# Side-chain changes in a minibinder against a Bacillaceae transglycosylase

The starting design is an 88-residue minibinder of four helices, and the model cannot settle where it sits on its target, a transglycosylase from Bacillaceae. All structures and outcomes here are predictions, and none has been checked by experiment.

Target sequence: MDASKLNCICDQCSKPIKVKKTKKNLYTDGDKGKVYVHYFVCPNCLAKYPFHAESDEINVLVKEQQRLRKEIPKVVMDDVLEEERTTKIHAEMNENKKKIKKLQQEYKVLFKLDNS

Starting design: NNDESYTIQQEKFAEELLDAIAEGKSAKEAIRKFKKSYKKYEDYLSYDENFDVLEKVLFEMASSSKKPISLRKFAKAINKFLFKIFFQ

Modelled complex:
Amino acid sequence: MDASKLNCICDQCSKPIKVKKTKKNLYTDGDKGKVYVHYFVCPNCLAKYPFHAESDEINVLVKEQQRLRKEIPKVVMDDVLEEERTTKIHAEMNENKKKIKKLQQEYKVLFKLDNS
Amino acid sequence: NNDESYTIQQEKFAEELLDAIAEGKSAKEAIRKFKKSYKKYEDYLSYDENFDVLEKVLFEMASSSKKPISLRKFAKAINKFLFKIFFQ
Repeated sequence: MDASKLNCICDQCSKPIKVKKTKKNLYTDGDKGKVYVHYFVCPNCLAKYPFHAESDEINVLVKEQQRLRKEIPKVVMDDVLEEERTTKIHAEMNENKKKIKKLQQEYKVLFKLDNS
Repeated sequence: NNDESYTIQQEKFAEELLDAIAEGKSAKEAIRKFKKSYKKYEDYLSYDENFDVLEKVLFEMASSSKKPISLRKFAKAINKFLFKIFFQ
């Protein structure tokens, strides 16, 4: 199988390029952990095209969401308390989803990830 | 069961991505490769552990397209795809 290559046009210099890999920069490493920004670089004009923010805050929330999802089958097997426990698990999952969405929106603005 | 529902959503999301790429004549190979790797994706769709693997598969699927795209449009498409995998 051929090595994957992406045929793109740089928006800044209009030259055709083949994208082989992405790059990432550490944006911060502070109280809330690390934030990396992932981007493409045009080899001709060095323009950067950020596409994703990876962060420890998001990673923790996503792992907690997966843990909570796995708890639901265990609680359903315990008949006596399952309605109260299930409601609590769903509430926690909803809060985590809100936190993830808020962080992603902040990253979109901060790193201009919606480059229209 | 949310585990089974989560897996089905990710399969549908992958199919939506493949459909968006399918204008390329080589999309058939990208789709086959993605489906063969699906079990790995299920284990690797956690955000922090599998980003590099998912990125590689996205590049392989996109490279089957014979039509060049702007880097800005590709970056936006990858961003939307990653959001749907991890945050829906």

Each mutant is made from, and compared with, the baseline, meaning the best design so far. Changes always refer to binder residues.

## 1. E60A and F87L

E60A in helix 3 and F87L in helix 4 are predicted to be tolerated. Both shrink a side chain, and in the mutant A60 lies against target M1 and L87 against target K101. These contacts bring no clear advantage, so the starting design remains the baseline.

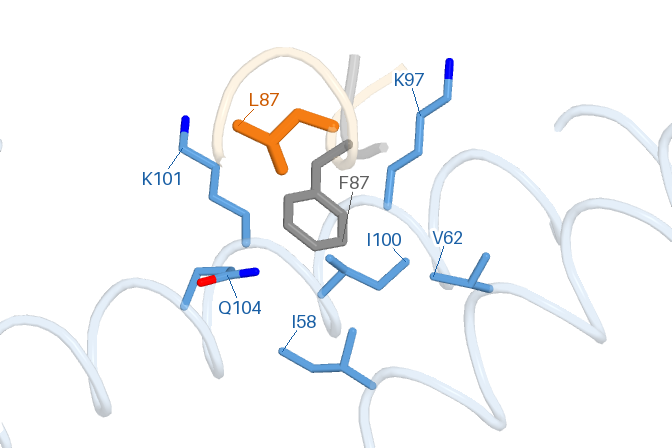
F87L near target I58, V62, I100 and K101, with the old side chain gray, the new one orange and target residues blue. In every panel, a dashed line is a polar contact in that particular model; the text counts only contacts that most of the models share.

## 2. S63I and A75E

With S63I in helix 3 and A75E in helix 4, the modelled interaction gets weaker. One change adds greasy bulk and the other a negative charge, but neither design is placed reliably, so contacts cannot explain the decline. Both are dropped.

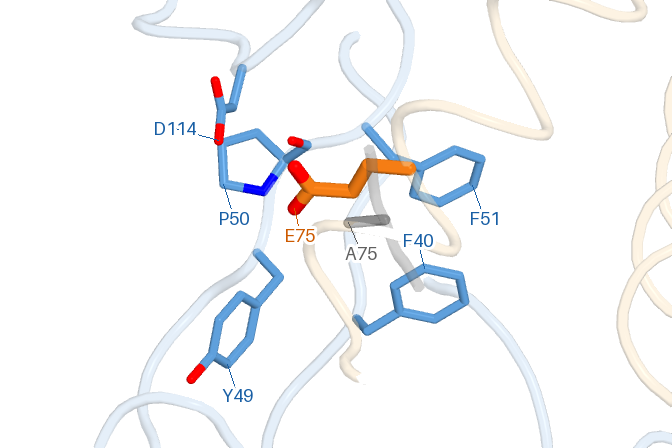
A75E with target F40, Y49, F51 and D114.

## 3. N1L and F51L

N1L at the amino terminus and F51L in helix 3 leave the modelled interaction essentially unchanged. Trading an amide and an aromatic ring for leucines does not resolve the binder's position, and the baseline stands.

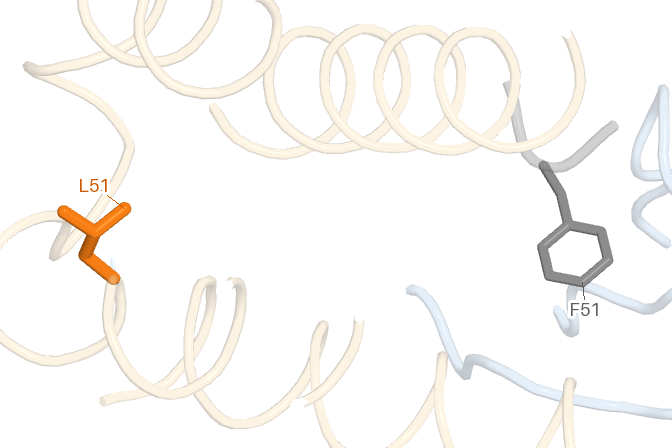
F51L, with the old binder laid onto the new pose and no target residue near enough to draw.

## 4. Y47V and F86W

The pairing of Y47V, in a loop, with F86W, in helix 4, is predicted to be tolerated. One aromatic ring is removed and another enlarged, yet the docking stays uncertain. Neither change is kept.

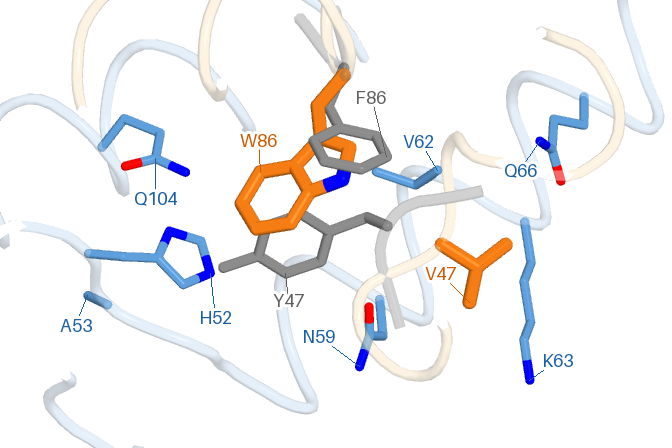
Y47V and F86W with target H52, V62, K63, Q66 and Q104.

## 5. I69V and A75V

I69V, in the loop before helix 4, and A75V, within that helix, make little difference to the modelled interaction. These modest adjustments of hydrophobic volume yield no trustworthy contacts, and the starting design is retained.

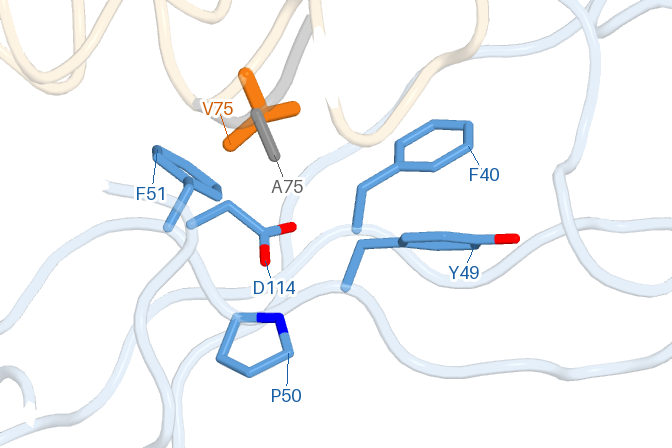
A75V with target F40, Y49, P50 and F51.

## 6. L18I and L71A

With L18I in helix 1 and L71A in helix 4, the modelled interaction gets stronger. The binder now has a defined position. A71 nestles against target C8, F40 and Y49, while its backbone hydrogen-bonds to the backbone of target I9 and also to D11. I18 has no consistent partner.

A methyl group may let the main chain approach this hydrophobic patch more comfortably, although the two changes are not tested separately. Both enter the baseline.

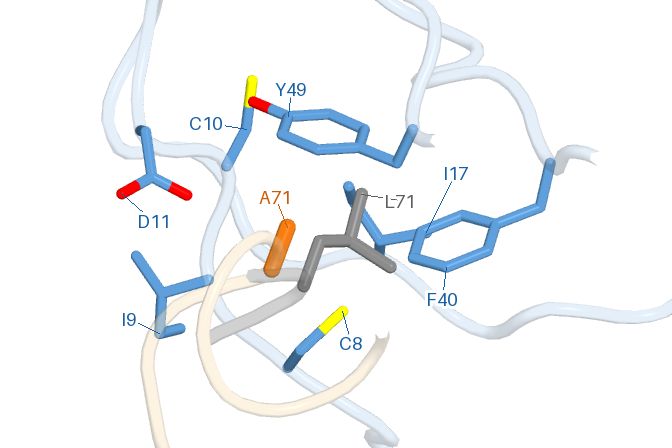
L71A with target C8, I9, D11, F40 and Y49.

## 7. E42T

E42T, in helix 2, is predicted to be tolerated. The glutamate only grazes target R69, and the shorter, neutral threonine makes no lasting contact. So marginal an encounter apparently contributes little. The baseline keeps E42.

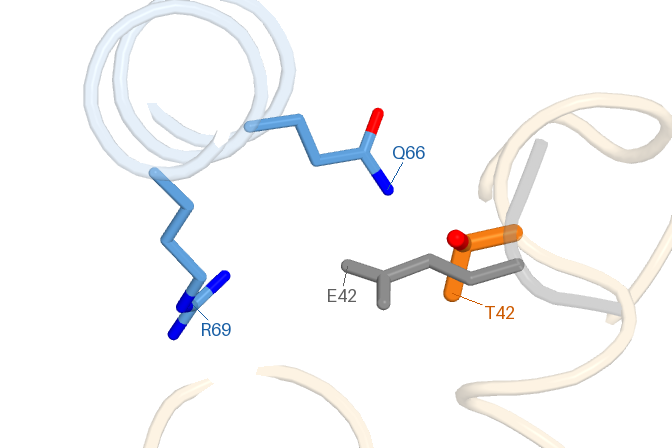
E42T with target Q66 and R69.

## 8. D43Q

The modelled interaction holds steady with D43Q, also in helix 2. The aspartate forms a salt bridge with target K70, which the uncharged glutamine gives up. Ion pairs at an interface's edge compete with water, which may be why this one is dispensable. The change is not adopted.

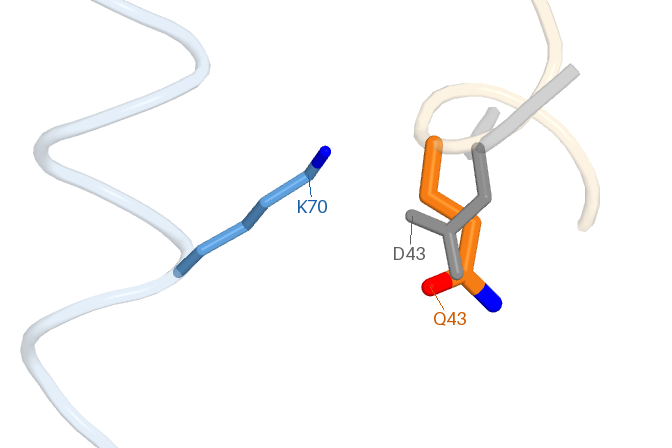
D43Q with target K70.

## 9. S63L and I78W

Together, S63L in helix 3 and I78W in helix 4 are predicted to be damaging. L63 keeps the serine's contact with target K5 and adds L6, while W78 keeps the isoleucine's contact with target F51 and adds T22. Elsewhere, however, binder E55 loses target F51, and binder F59 loses target F40 and F51.

The added bulk may displace existing packing, though either change could be responsible. Both are discarded.

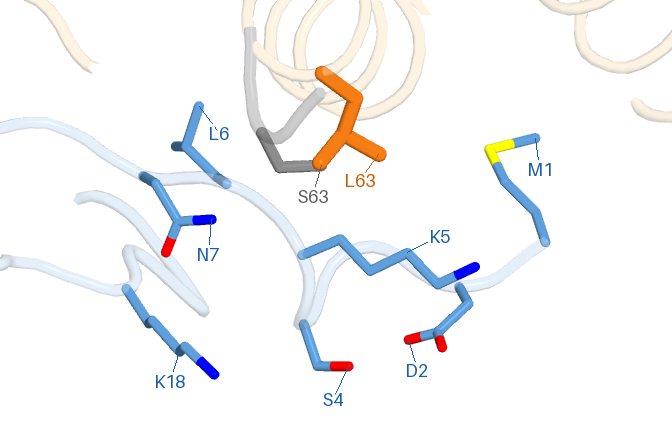
S63L with target M1, K5, L6 and N7.

## 10. L45A and A71L

The modelled interaction weakens when the loop change L45A accompanies A71L in helix 4. A45 loses the leucine's faint touch on target Q66. L71 retains all of the alanine's partners, but the binder shifts: its Y6 and T7 gain contacts, while Y47 leaves target H52 and D48 loses its salt bridge to target K63.

Leucine can therefore fit at position 71, perhaps at a cost to the surrounding fit, but L45A may share the blame. The baseline is unchanged.

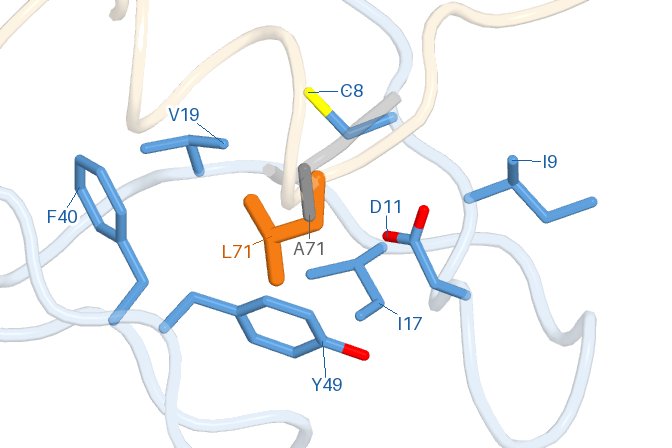
A71L with target C8, I9, D11, F40 and Y49.

## 11. N79V

N79V, in helix 4, is predicted to be damaging. The asparagine rests against target F51 and hydrogen-bonds to its backbone. Valine touches target F51 and L113 but cannot form that bond. The binder moves, gaining a hydrogen bond from S70 to target D11 while losing the D48 salt bridge and F59's contacts with target V19 and F40.

The amide probably helps hold the helix in register, and it stays.

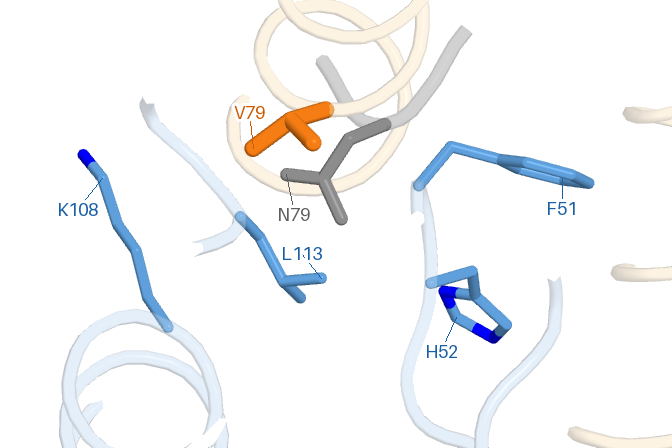
N79V with target F51, H52 and L113.

## 12. A71H

A71H, in helix 4, makes the modelled interaction much weaker. Where alanine fits against target C8, F40 and Y49, with backbone bonds to I9 and D11, histidine leaves the binder without a reliable placement. A rigid, polar ring seems much harder to accommodate here than an aliphatic side chain. Alanine is retained.

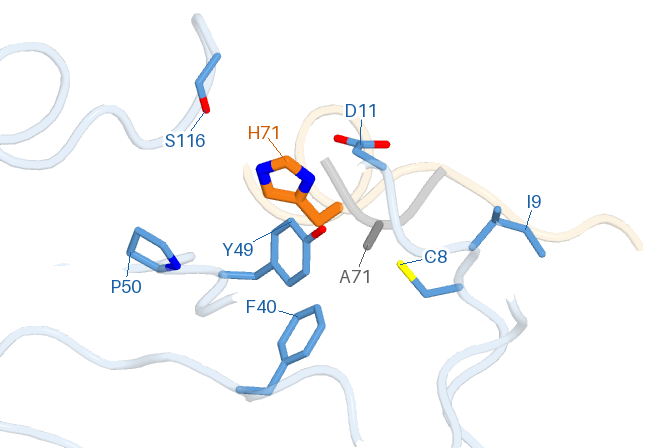
A71H with target C8, I9, D11, F40 and Y49.

## 13. Q10R and G24S

Q10R in helix 1 and G24S in the following loop are predicted to be advantageous. Neither original residue has a stable partner. R10 forms a salt bridge with target E54 and a hydrogen bond with N59, whereas S24 merely brushes target L6.

The binder shifts so that its T7 meets target E54 and its E11 pairs with target K24, at the expense of Y47's contacts with target H52 and D48's with target K63. The long, positive arginine is the likelier contributor, though it is not tested alone. Both changes are carried forward.

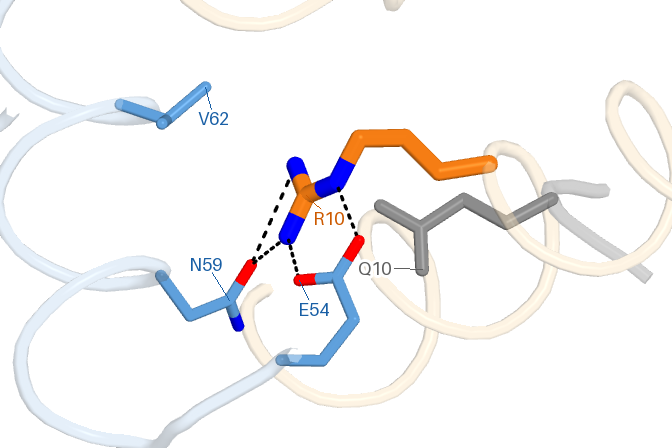
Q10R with target E54, N59 and V62, the old binder laid onto the new pose.

## 14. E11P and Y47W

The modelled interaction gets weaker with E11P in helix 1 and Y47W in a loop. Glutamate lies against target K24 and H38 and forms a salt bridge with the lysine; proline touches target E54 instead. W47 loses the tyrosine's contact with target R69. Binder A14 and A75 gain contacts, while T7, I18 and L82 lose some.

Proline removes a charge and tends to distort helices, a plausible cause that cannot be separated from Y47W. Neither is kept.

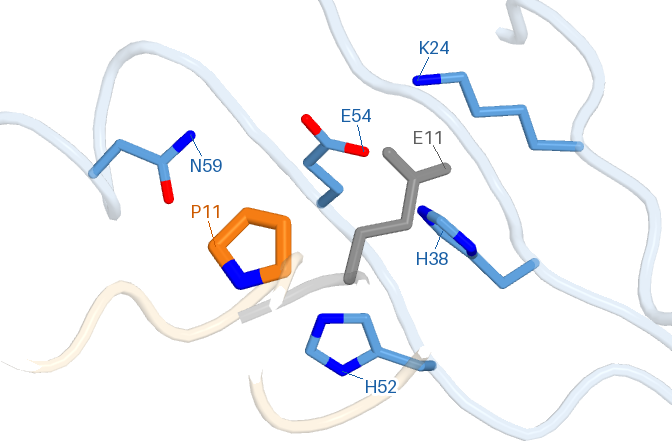
E11P with target K24, H38 and E54.

## 15. A14I

A14I, in helix 1, strengthens the modelled interaction. Alanine makes no dependable contact, but isoleucine reaches the rings of target H38, F51 and H52. Binder T7 also gains a contact with target Y36 and a hydrogen bond to E54.

The larger hydrophobic side chain appears to fill unused space against an aromatic surface. This mutant becomes the baseline.

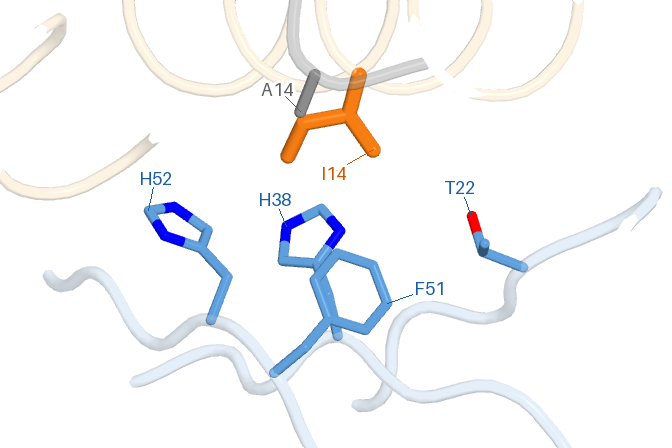
A14I with target T22, H38, F51 and H52.

## 16. F83Y

F83Y, in helix 4, is predicted to be tolerated. Either ring lies against target Q104, and the added hydroxyl finds no hydrogen-bonding partner on the target. A new salt bridge between binder D3 and target K63 brings no clear benefit, so F83 remains.

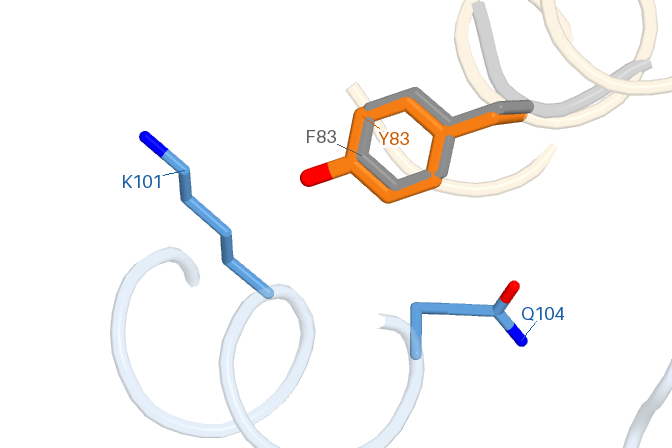
F83Y with target K101 and Q104.

## 17. E11L

E11L, in helix 1, is predicted to be damaging. Leucine still touches target H38 but gives up the glutamate's packing and salt bridge with target K24. Binder Y6 gains a contact with target N59, while A22 loses its backbone hydrogen bond to target K18.

Leucine suits helices, so the lost charge pairing is the likely cause, and proline at this position lacks it too. E11 is retained.

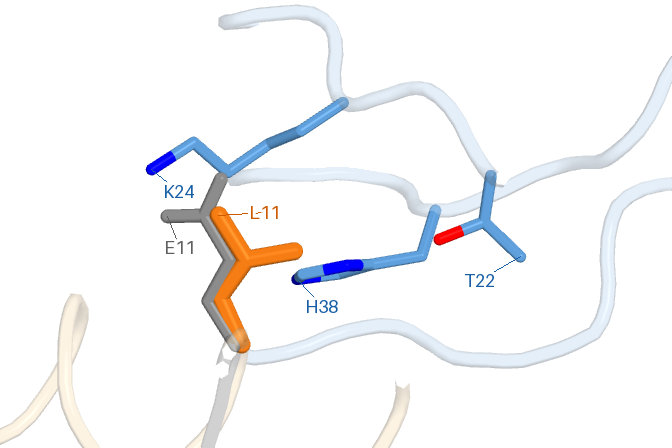
E11L with target T22, K24 and H38.

## What the target favors

The best design overall is mutant 15, which carries Q10R, A14I, L18I, G24S and L71A. Its interface is predicted with confidence, and its modelled interaction is far stronger than that of the start.

Final design: NNDESYTIQREKFIEELIDAIAESKSAKEAIRKFKKSYKKYEDYLSYDENFDVLEKVLFEMASSSKKPISARKFAKAINKFLFKIFFQ

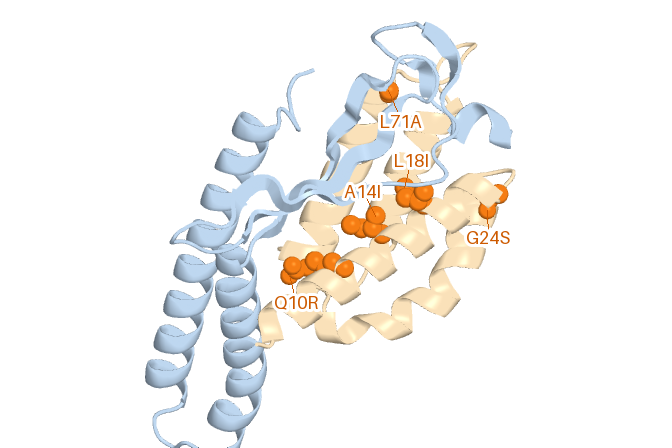
The whole final complex, with the target pale blue, the binder pale orange and side chains that differ from the start as orange spheres.

Helices 1 and 4 carry most of the interface. The predictions favor a small residue at binder position 71, against target C8, F40 and Y49, with the backbone at 69 and 71 bonded to target I9. Around target F51 and H52 they favor hydrophobic side chains, as in binder I14, I78, L82, F86 and F87, alongside an amide at 79 that bonds to the backbone of target F51. On helix 1 they favor complementary charges: arginine at 10 for target E54, and glutamate at 11 for target K24.

The predictions argue against histidine at 71, valine at 79, leucine at 11 and, less certainly, proline at 11 or added bulk at 63 and 78 together. Binder positions 42, 43 and 83 tolerate the changes tried. Extra contacts appear to help when they preserve the packing and polar bonds that already position the binder.